Editing a nanobody against a CheW-like domain-containing protein

Target, a CheW-like domain-containing protein from Pseudomonadota: MGSGKNLREFQMRLSERLRQAASAPPQSAHLGVQVGDRNLLVGLSEVGEIVALPGEITPVPLTHEWFRGLVNLRGSLYGVSDLARFEGRDATSMTKSTRLLAFAPRLGLQAAIVVDRMLGLQNDASLTEMEDEGATSGPAWLGRHWRDAEGRRWTELRLEELAGDERFLAVNR

Starting nanobody, numbered sequentially along the chain: QLQLVESGGGLVQAGGSMRLSCAASRNIGNFIVGWHRQAPGKQRELVAKIDFEVTNYADSVKGRFTISRDNTKNTVYLQMNSLKVEDTAVYYCAAFDIRDKRSYWGQGTQVTVSS

Computed backbone of the complex, before any changes:
């Protein structure tokens, strides 16, 4: 047996065994969130952590209304924005289901967005892309559309694109 | 690191009930937690999980098993009712950390259902 072929088979078997041995999702999994009346999919690799909404968001004067203020996440200061309000919709209600979704550190912005609730991990294999709904008029940080087996519609939310968006970065009025 | 310790397993007659517990060594708020089982000669399978506010069950246990968690005690529970011989397995507590993208496993607890 050639070493190159055996190595590839070993790598494939190891990857499969790691997926089988863990309760962890596939590498391409997405985290589902609800923002207003929309179901959004965020790549798991773009998520740093999920925090229950405390009563401790510190407001910052002279910032846009969609910027909720600052929160301390494990010793780092994160800017918290209400994504629904950023989009010109009603402010997100603060309930027991409300969460802060913090951006992964690799995105280079210590930011979090407020979401109405977590909808759990969504396996890409259970989603069907909706080809006829291309991003003809949406912002760069909203991507492809999908439909799941229950008929729910999903829209990709690209946090890396949001982290680079000029409006999102410009929190001062 | 996270350590998970299962307890509550043992021998029970078919039709009976049993509650499994899984104690975590630290806060598991950023974890997707659940129970898996492995019967002799079979592959490990998901039994139940808590994915934040969403719960999922294997079809074979729906209506009979209930997963829950107590965040103040960092503990995950599996209430097993109407037990069947085919529920006999080693039950493992598992947790997936959203932050570091790593999975953690307990050592397992044996559940044996006799007819």
């Amino acid at each position: 047996m050639g070493s190159g072929k055996n190595l590839r088979e070993f790598q494939m078997r190891l990857s499969e065994r790691l997926r089988q041995a863990a309760s962890a999702p596939p590498q391409s999994a997405h985290l589902g969130v609800q923002v207003g009346d929309r179901n959004l999919l965020v790549g798991l690799s773009e998520v740093g952590e999920i925090v229950a909404l405390p009563g401790e968001i510190t407001p910052v004067p002279l910032t846009h209304e969609w910027f909720r203020g600052l929160v301390n996440l494990r010793g780092s200061l994160y800017g918290v924005s209400d994504l629904a309000r950023f989009e010109g919709r009603d402010a997100t209600s603060m309930t027991k289901s409300t969460r802060l979704l913090a951006f992964a550190p690799r995105l280079g912005l210590q930011a979090a967005i407020v979401v109405d609730r977590m909808l759990g991990l969504q396996n890409d294999a259970s989603l069907t892309e909706m080809e006829d709904e291309g991003a003809t008029s949406g912002p760069a940080w909203l991507g492809r559309h999908w439909r799941d087996a229950e008929g729910r519609r999903w829209t990709e939310l690209r946090l890396e694109e949001l982290a680079g968006d000029e409006r999102f970065l410009a929190v001062n009025r | 690191q996270l350590q998970l310790v299962e307890s509550g397993g043992g021998l029970v007659q078919a039709g009976g009930s049993m509650r499994l517990s899984c104690a975590a060594s630290r806060n598991i708020g950023n974890f997707i937690v659940g129970w898996h089982r492995q019967a002799p000669g079979k592959q490990r399978e998901l039994v139940a999980k808590i994915d934040f506010e969403v719960t999922n069950y294997a079809d074979s246990v729906k209506g009979r098993f209930t997963i829950s968690r107590d965040n103040t005690k960092n503990t995950v529970y599996l209430q097993m009712n109407s037990l069947k011989v085919e529920d006999t397995a080693v039950y493992y507590c598992a947790a997936f950390d959203i932050r570091d993208k790593r999975s953690y496993w307990g050592q397992g607890t044996q559940v044996t259902v006799s007819s």

All structures and outcomes here come from computation, not from measurement.

1. Q: Binder Ile98 grazes target Leu44, Val47 and Gly48, while its CDR3 neighbour Lys101 rests on Leu44 and hydrogen-bonds to the Val47 backbone. What does I98S+K101V do?
A: The pair is predicted to be neutral, so the starting design remains the current lead. The nanobody docks differently, with Ser98 hydrogen-bonding to target Arg38 and Glu87, and Val101 against target His145 and Thr155. These contacts may offset those lost.

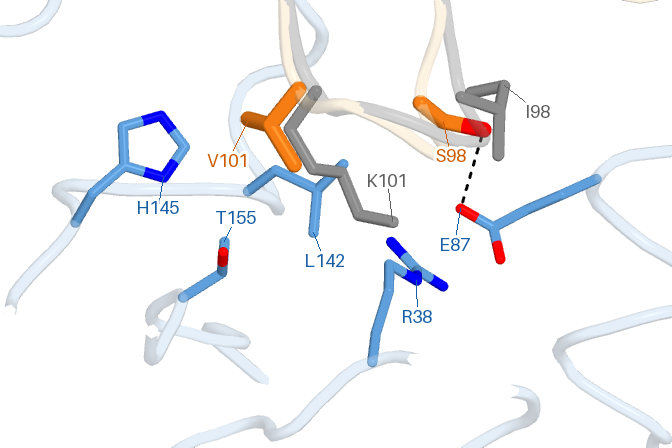
I98S+K101V near target Arg38, Glu87, His145 and Thr155, with the old binder laid onto the new pose, old side chains gray, new ones orange and target residues blue. In every panel, a dashed line is a polar contact in that particular model; the text counts only contacts that most of the models share.

2. Q: What about G29D, at a CDR1 glycine with no lasting target contact?
A: Computed binding goes up, and this mutant becomes the current lead. Asp29 has no steady partner either, so contacts do not explain the gain. Replacing a flexible glycine may restrain the loop.

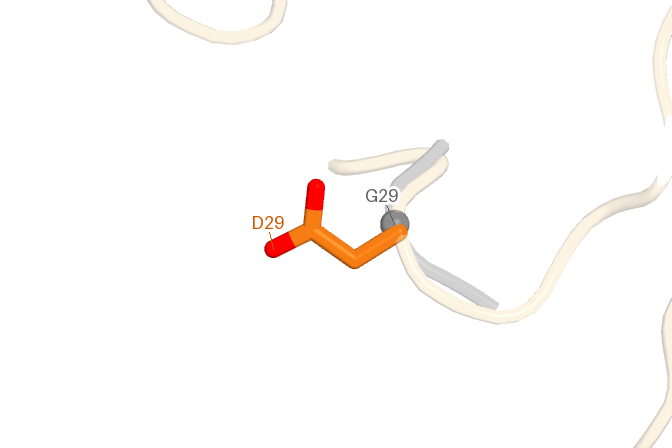
G29D, with no target residue near enough to draw.

3. Q: In CDR3, Phe96 lies against target Pro25 and Leu44, and Ile98 brushes target Leu44, Val47 and Gly48. How does F96V+I98V fare?
A: The modelled interface deteriorates sharply, and no reliable pose emerges. Valine is still hydrophobic, but may be too short to reach this patch.

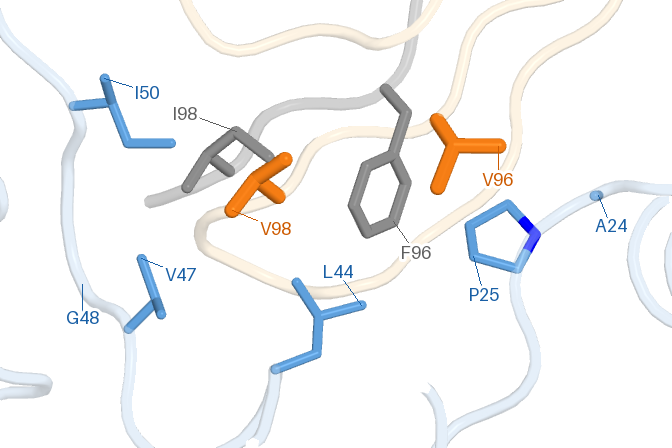
F96V+I98V beside target Pro25, Leu44, Val47 and Gly48.

4. Q: Phe52 in CDR2 sits on target Ile50 and Met118, and binder Lys101 engages target Leu44 and the Val47 backbone. What follows from F52W+K101T?
A: Computed binding goes down steeply. The nanobody cannot be placed with confidence. A bulkier ring may fit poorly, or threonine may fall short of lysine's hydrogen bond.

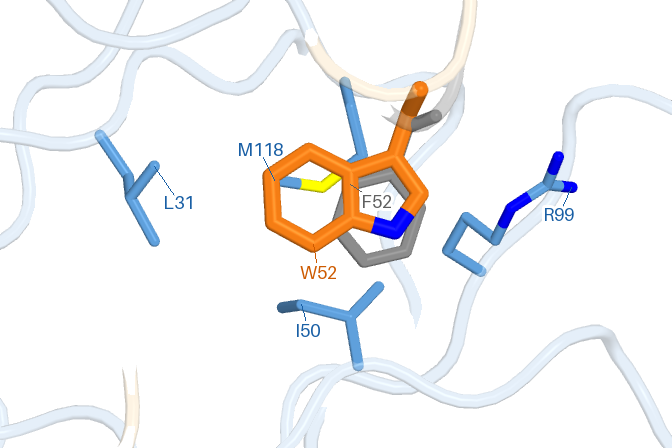
F52W among target Leu31, Ile50, Arg99 and Met118.

5. Q: What if F96S+I98Q makes polar both binder Phe96, on target Pro25 and Leu44, and binder Ile98, at the edge of that patch?
A: The change is predicted to be strongly deleterious, with no convincing pose. Polar side chains probably cover this hydrophobic surface poorly, though neither edit is tested alone.

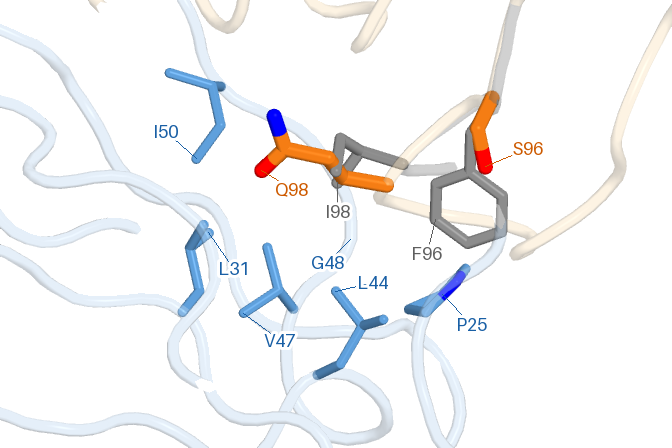
F96S+I98Q laid onto the earlier pose, near target Pro25, Leu44 and Val47.

6. Q: Ile28 in CDR1 has no stable contact, and Ser103 in CDR3 only skims target Ala24. What is the effect of I28T+S103N?
A: The modelled interface improves, and both edits join the current lead. Thr28 finds no steady partner and Asn103 just reaches target Ala22, which explains little. The pose shifts, however, and may seat other residues better.

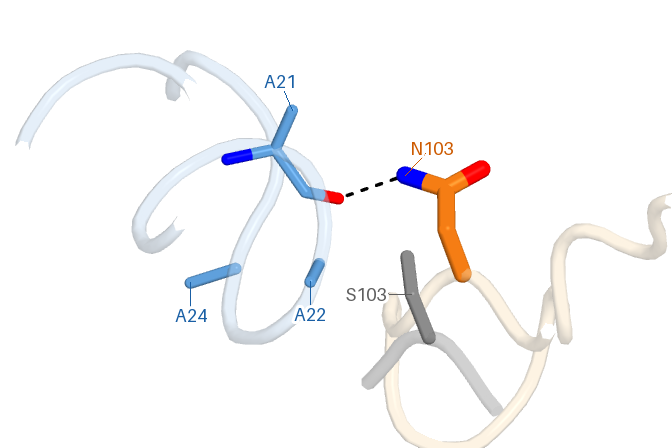
S103N near target Ala21, Ala22 and Ala24.

7. Q: Glu53 in CDR2 now hydrogen-bonds to target Ser97 and forms a salt bridge with target Arg117, while binder Lys101 still holds target Leu44 and Val47. How does E53L+K101M do?
A: Computed binding goes down markedly, leaving no trustworthy pose. Leucine and methionine cannot reproduce the polar bonds of the charged side chains, which is the likely cost.

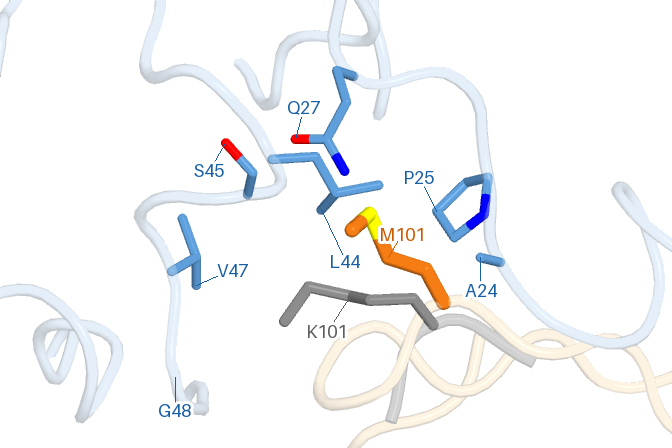
K101M laid onto the earlier pose, by target Leu44, Ser45 and Val47.

8. Q: What happens with I32T+I98T, given that Ile32 in CDR1 leans on target Leu121 and Ile98 in CDR3 now presses on target Leu44?
A: The modelled interface deteriorates badly, and the placement becomes uncertain. Threonine keeps isoleucine's branching but is smaller and more polar, presumably a poor match for leucine.

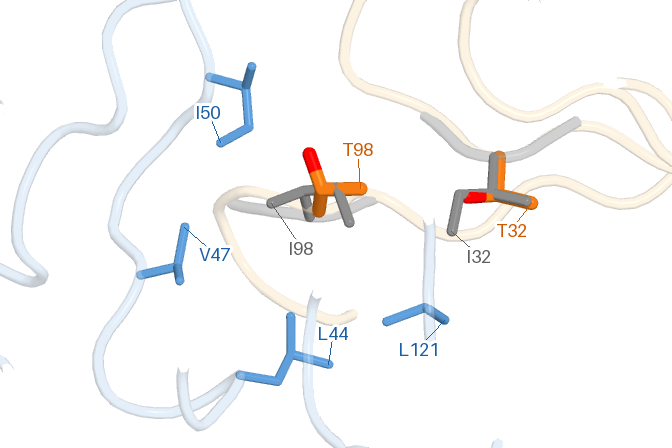
I32T+I98T laid onto the earlier pose, with target Leu44, Val47, Ile50 and Leu121.

9. Q: Binder Phe52 covers target Ile50 and Met118, whereas Arg102 in CDR3 has no regular partner. Where does F52L+R102T lead?
A: Computed binding goes down a long way. Leu52 meets target Leu31 and Met118 but loses Ile50, and Thr102 stays unengaged. Binder Glu53 trades target Ser97 and Arg117 for target Arg99, while binder Asp51 and Asn103 gain packing on target Leu121 and Ala24. Leucine may fail to fill the ring's space, unsettling CDR2.

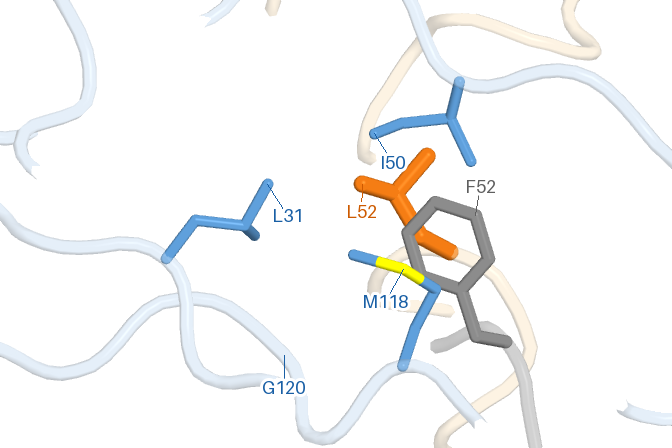
F52L beside target Leu31, Ile50 and Met118.

10. Q: What comes of E53R, which reverses the charge of the binder residue paired with target Ser97 and Arg117?
A: This single edit is predicted to be highly deleterious. No dependable pose is found, most likely because repulsion from target Arg117 replaces the salt bridge.

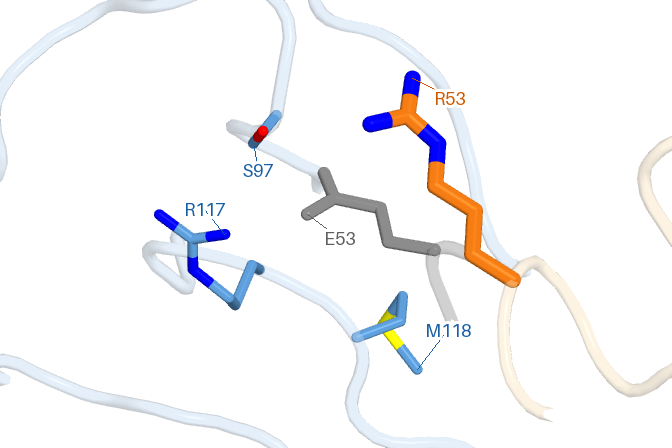
E53R near target Ser97, Arg117 and Met118.

11. Q: Binder Phe52 contacts target Ile50 and Met118, and Arg99 in CDR3 lies against target Glu49, near the like charge of target Arg74. What does F52V+R99Q bring?
A: The modelled interface deteriorates severely, with no credible pose. Any relief of repulsion seems outweighed by losing the ring, the arginine's packing, or both.

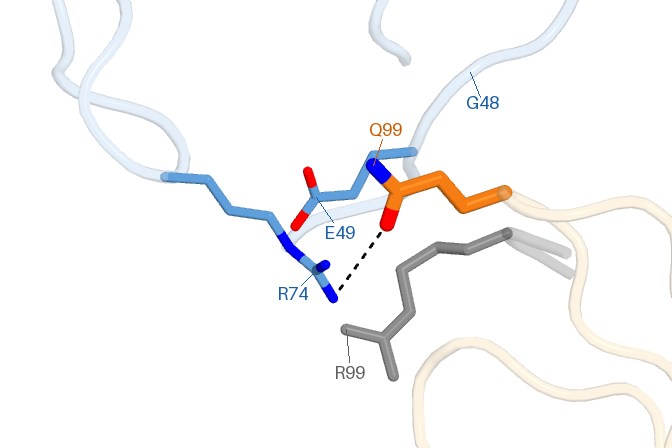
R99Q beside target Gly48, Glu49 and Arg74.

12. Q: Asp51 in CDR2 fits against target Gly120 and hydrogen-bonds to the backbone of target Leu121. What does lengthening it with D51E do?
A: Computed binding goes down. Glu51 keeps both contacts, and salt bridges form from binder Glu53 to target Arg99 and from binder Arg99 to target Glu49, so contacts do not account for the loss. Perhaps the longer side chain is strained so close to the target backbone.

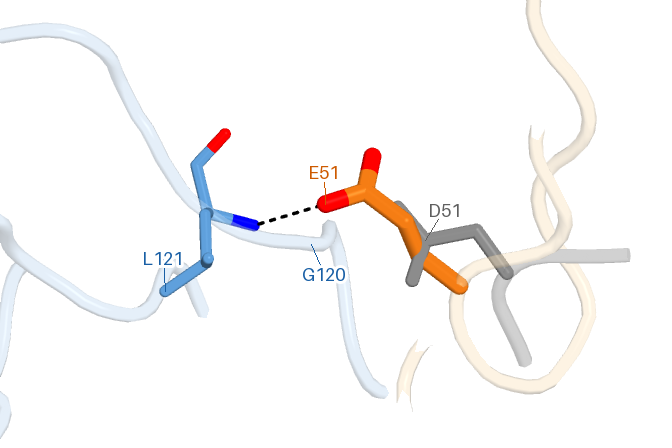
D51E beside target Gly120 and Leu121.

13. Q: How about F52E+R102S, replacing the binder's ring on target Ile50 and Met118 along with its unengaged Arg102?
A: The mutant is predicted to be strongly deleterious and yields no reliable pose. Burying a carboxylate among hydrophobic side chains is the probable penalty.

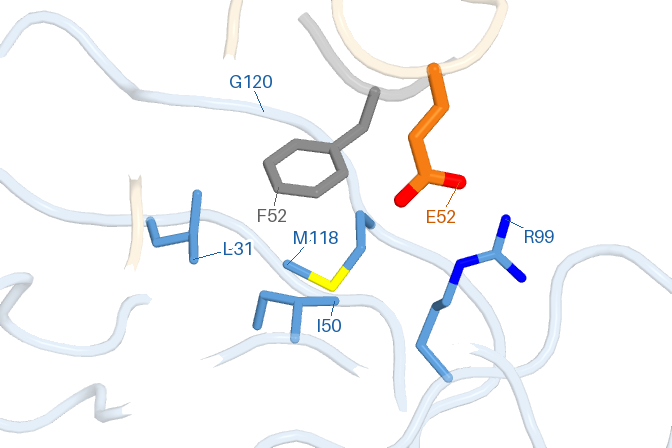
F52E laid onto the earlier pose, near target Leu31, Ile50 and Met118.

14. Q: Phe31 in CDR1 makes no lasting contact, and Val54 in CDR2 scarcely reaches target Leu119. What follows from F31L+V54I?
A: The pair is predicted to be beneficial and is carried into the current lead. Ile54 now nestles against target Leu119, and binder Ile98 gains contact with target Leu31. The binder's own Leu31 remains unengaged. Isoleucine's extra carbon plausibly closes a gap, although the two edits are not separated.

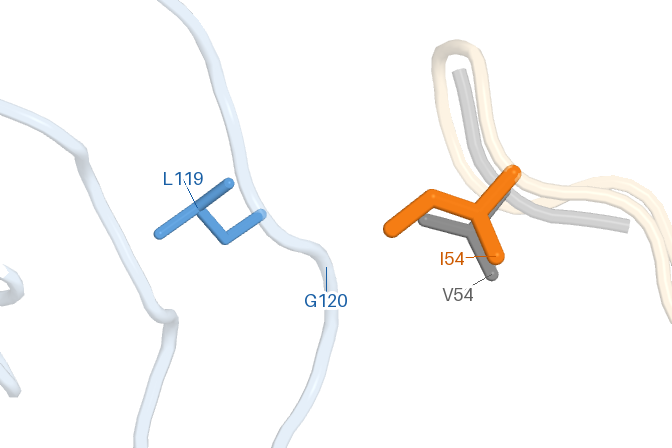
V54I beside target Leu119 and Gly120.

15. Q: Asn30 in CDR1 rests on target Glu49 and Ile50, hydrogen-bonding to the latter's backbone, and binder Phe52 meets target Ile50 and Met118. How does N30H+F52W fare?
A: Computed binding goes down sharply. His30 loses the hydrogen bond and only grazes target Ile50, while Trp52 keeps the old partners and adds target Leu31. The lost bond is a likely cause, but tryptophan also appears in mutant 4 and may contribute.

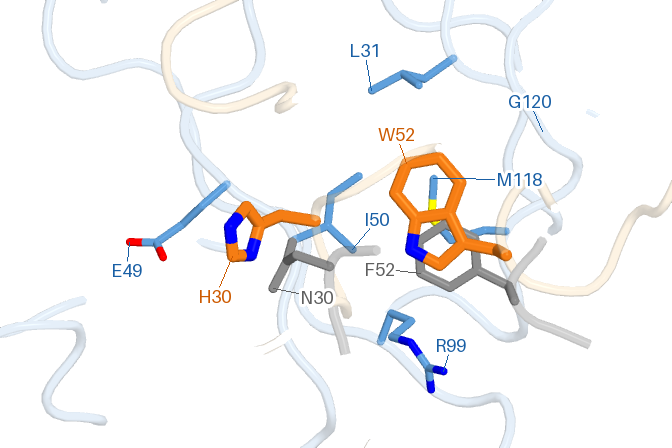
N30H+F52W among target Leu31, Glu49, Ile50 and Met118.

16. Q: What does N30F+R99G do, with binder Asn30 bonded to the target's Ile50 backbone, and both it and binder Arg99 touching target Glu49?
A: The modelled interface deteriorates greatly. Phe30 merely brushes target Ile50, and Gly99 hardly reaches target Gly48. Binder Ile98 picks up target Ile50, apparently too little to replace the lost grip on this strand.

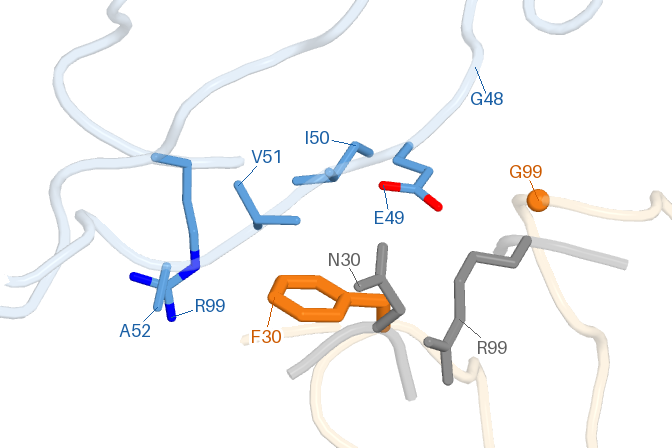
N30F+R99G near target Gly48, Glu49 and Ile50.

17. Q: Binder Asn30 holds target Glu49 and Ile50, and binder Ile98 lies on target Leu31. What is the effect of N30G+I98F?
A: The combination is predicted to be deleterious. In a shifted pose, Phe98 spreads over target Leu31, Leu44, Val47 and Leu121, and binder Asp29 forms a salt bridge with target Arg99. Gly30, however, only skims target Ile50, suggesting that these gains cannot replace asparagine's packing and hydrogen bond.

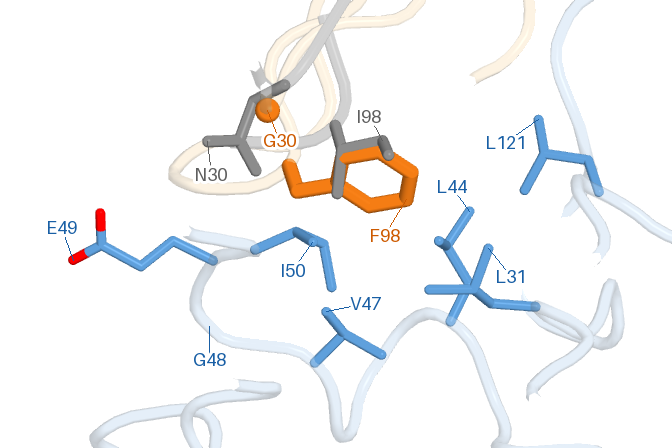
N30G+I98F among target Leu31, Leu44, Val47, Ile50 and Leu121.

The best design is mutant 14, which carries I28T+G29D+F31L+V54I+S103N. Its interface is confidently modelled, and its computed binding is far above that of the start.

Final sequence: QLQLVESGGGLVQAGGSMRLSCAASRNTDNLIVGWHRQAPGKQRELVAKIDFEITNYADSVKGRFTISRDNTKNTVYLQMNSLKVEDTAVYYCAAFDIRDKRNYWGQGTQVTVSS

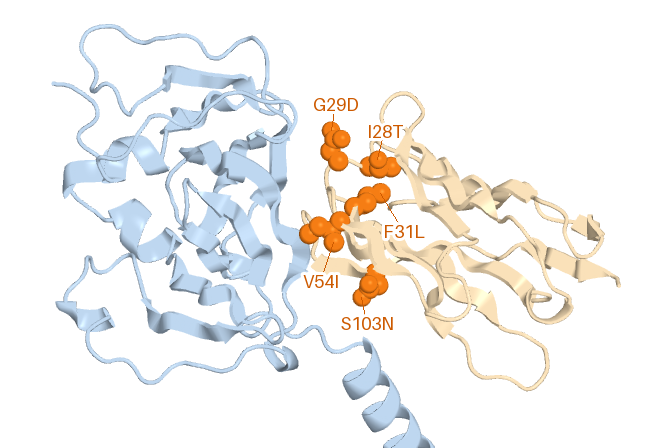
The whole final complex, with the target pale blue, the binder pale orange and side chains that differ from the start as orange spheres.

Against this target, the predictions favor hydrophobic packing combined with a few well-placed polar bonds. In CDR2 they favor phenylalanine at 52 on target Ile50 and Met118, a short aspartate at 51 for the backbone of target Leu121, and an acidic Glu53 facing target Ser97 and Arg117. In CDR1, Asn30 supplies the hydrogen bond to the target's Ile50 backbone, and Ile32 covers target Leu121. In CDR3, large hydrophobic residues at 96 and 98 suit target Leu44 and Leu31, Arg99 lies along target Glu49, and the long Lys101 reaches the backbone of target Val47.

The predicted gains come from binder positions that had little or no contact, as with the pair that brings Ile54 onto target Leu119. The predictions disfavor a positive charge at binder position 53 and a longer acid at 51. On the evidence of paired edits, they also disfavor replacing Asn30 or Phe52, and making the binder's hydrophobic contact residues smaller or polar at this site.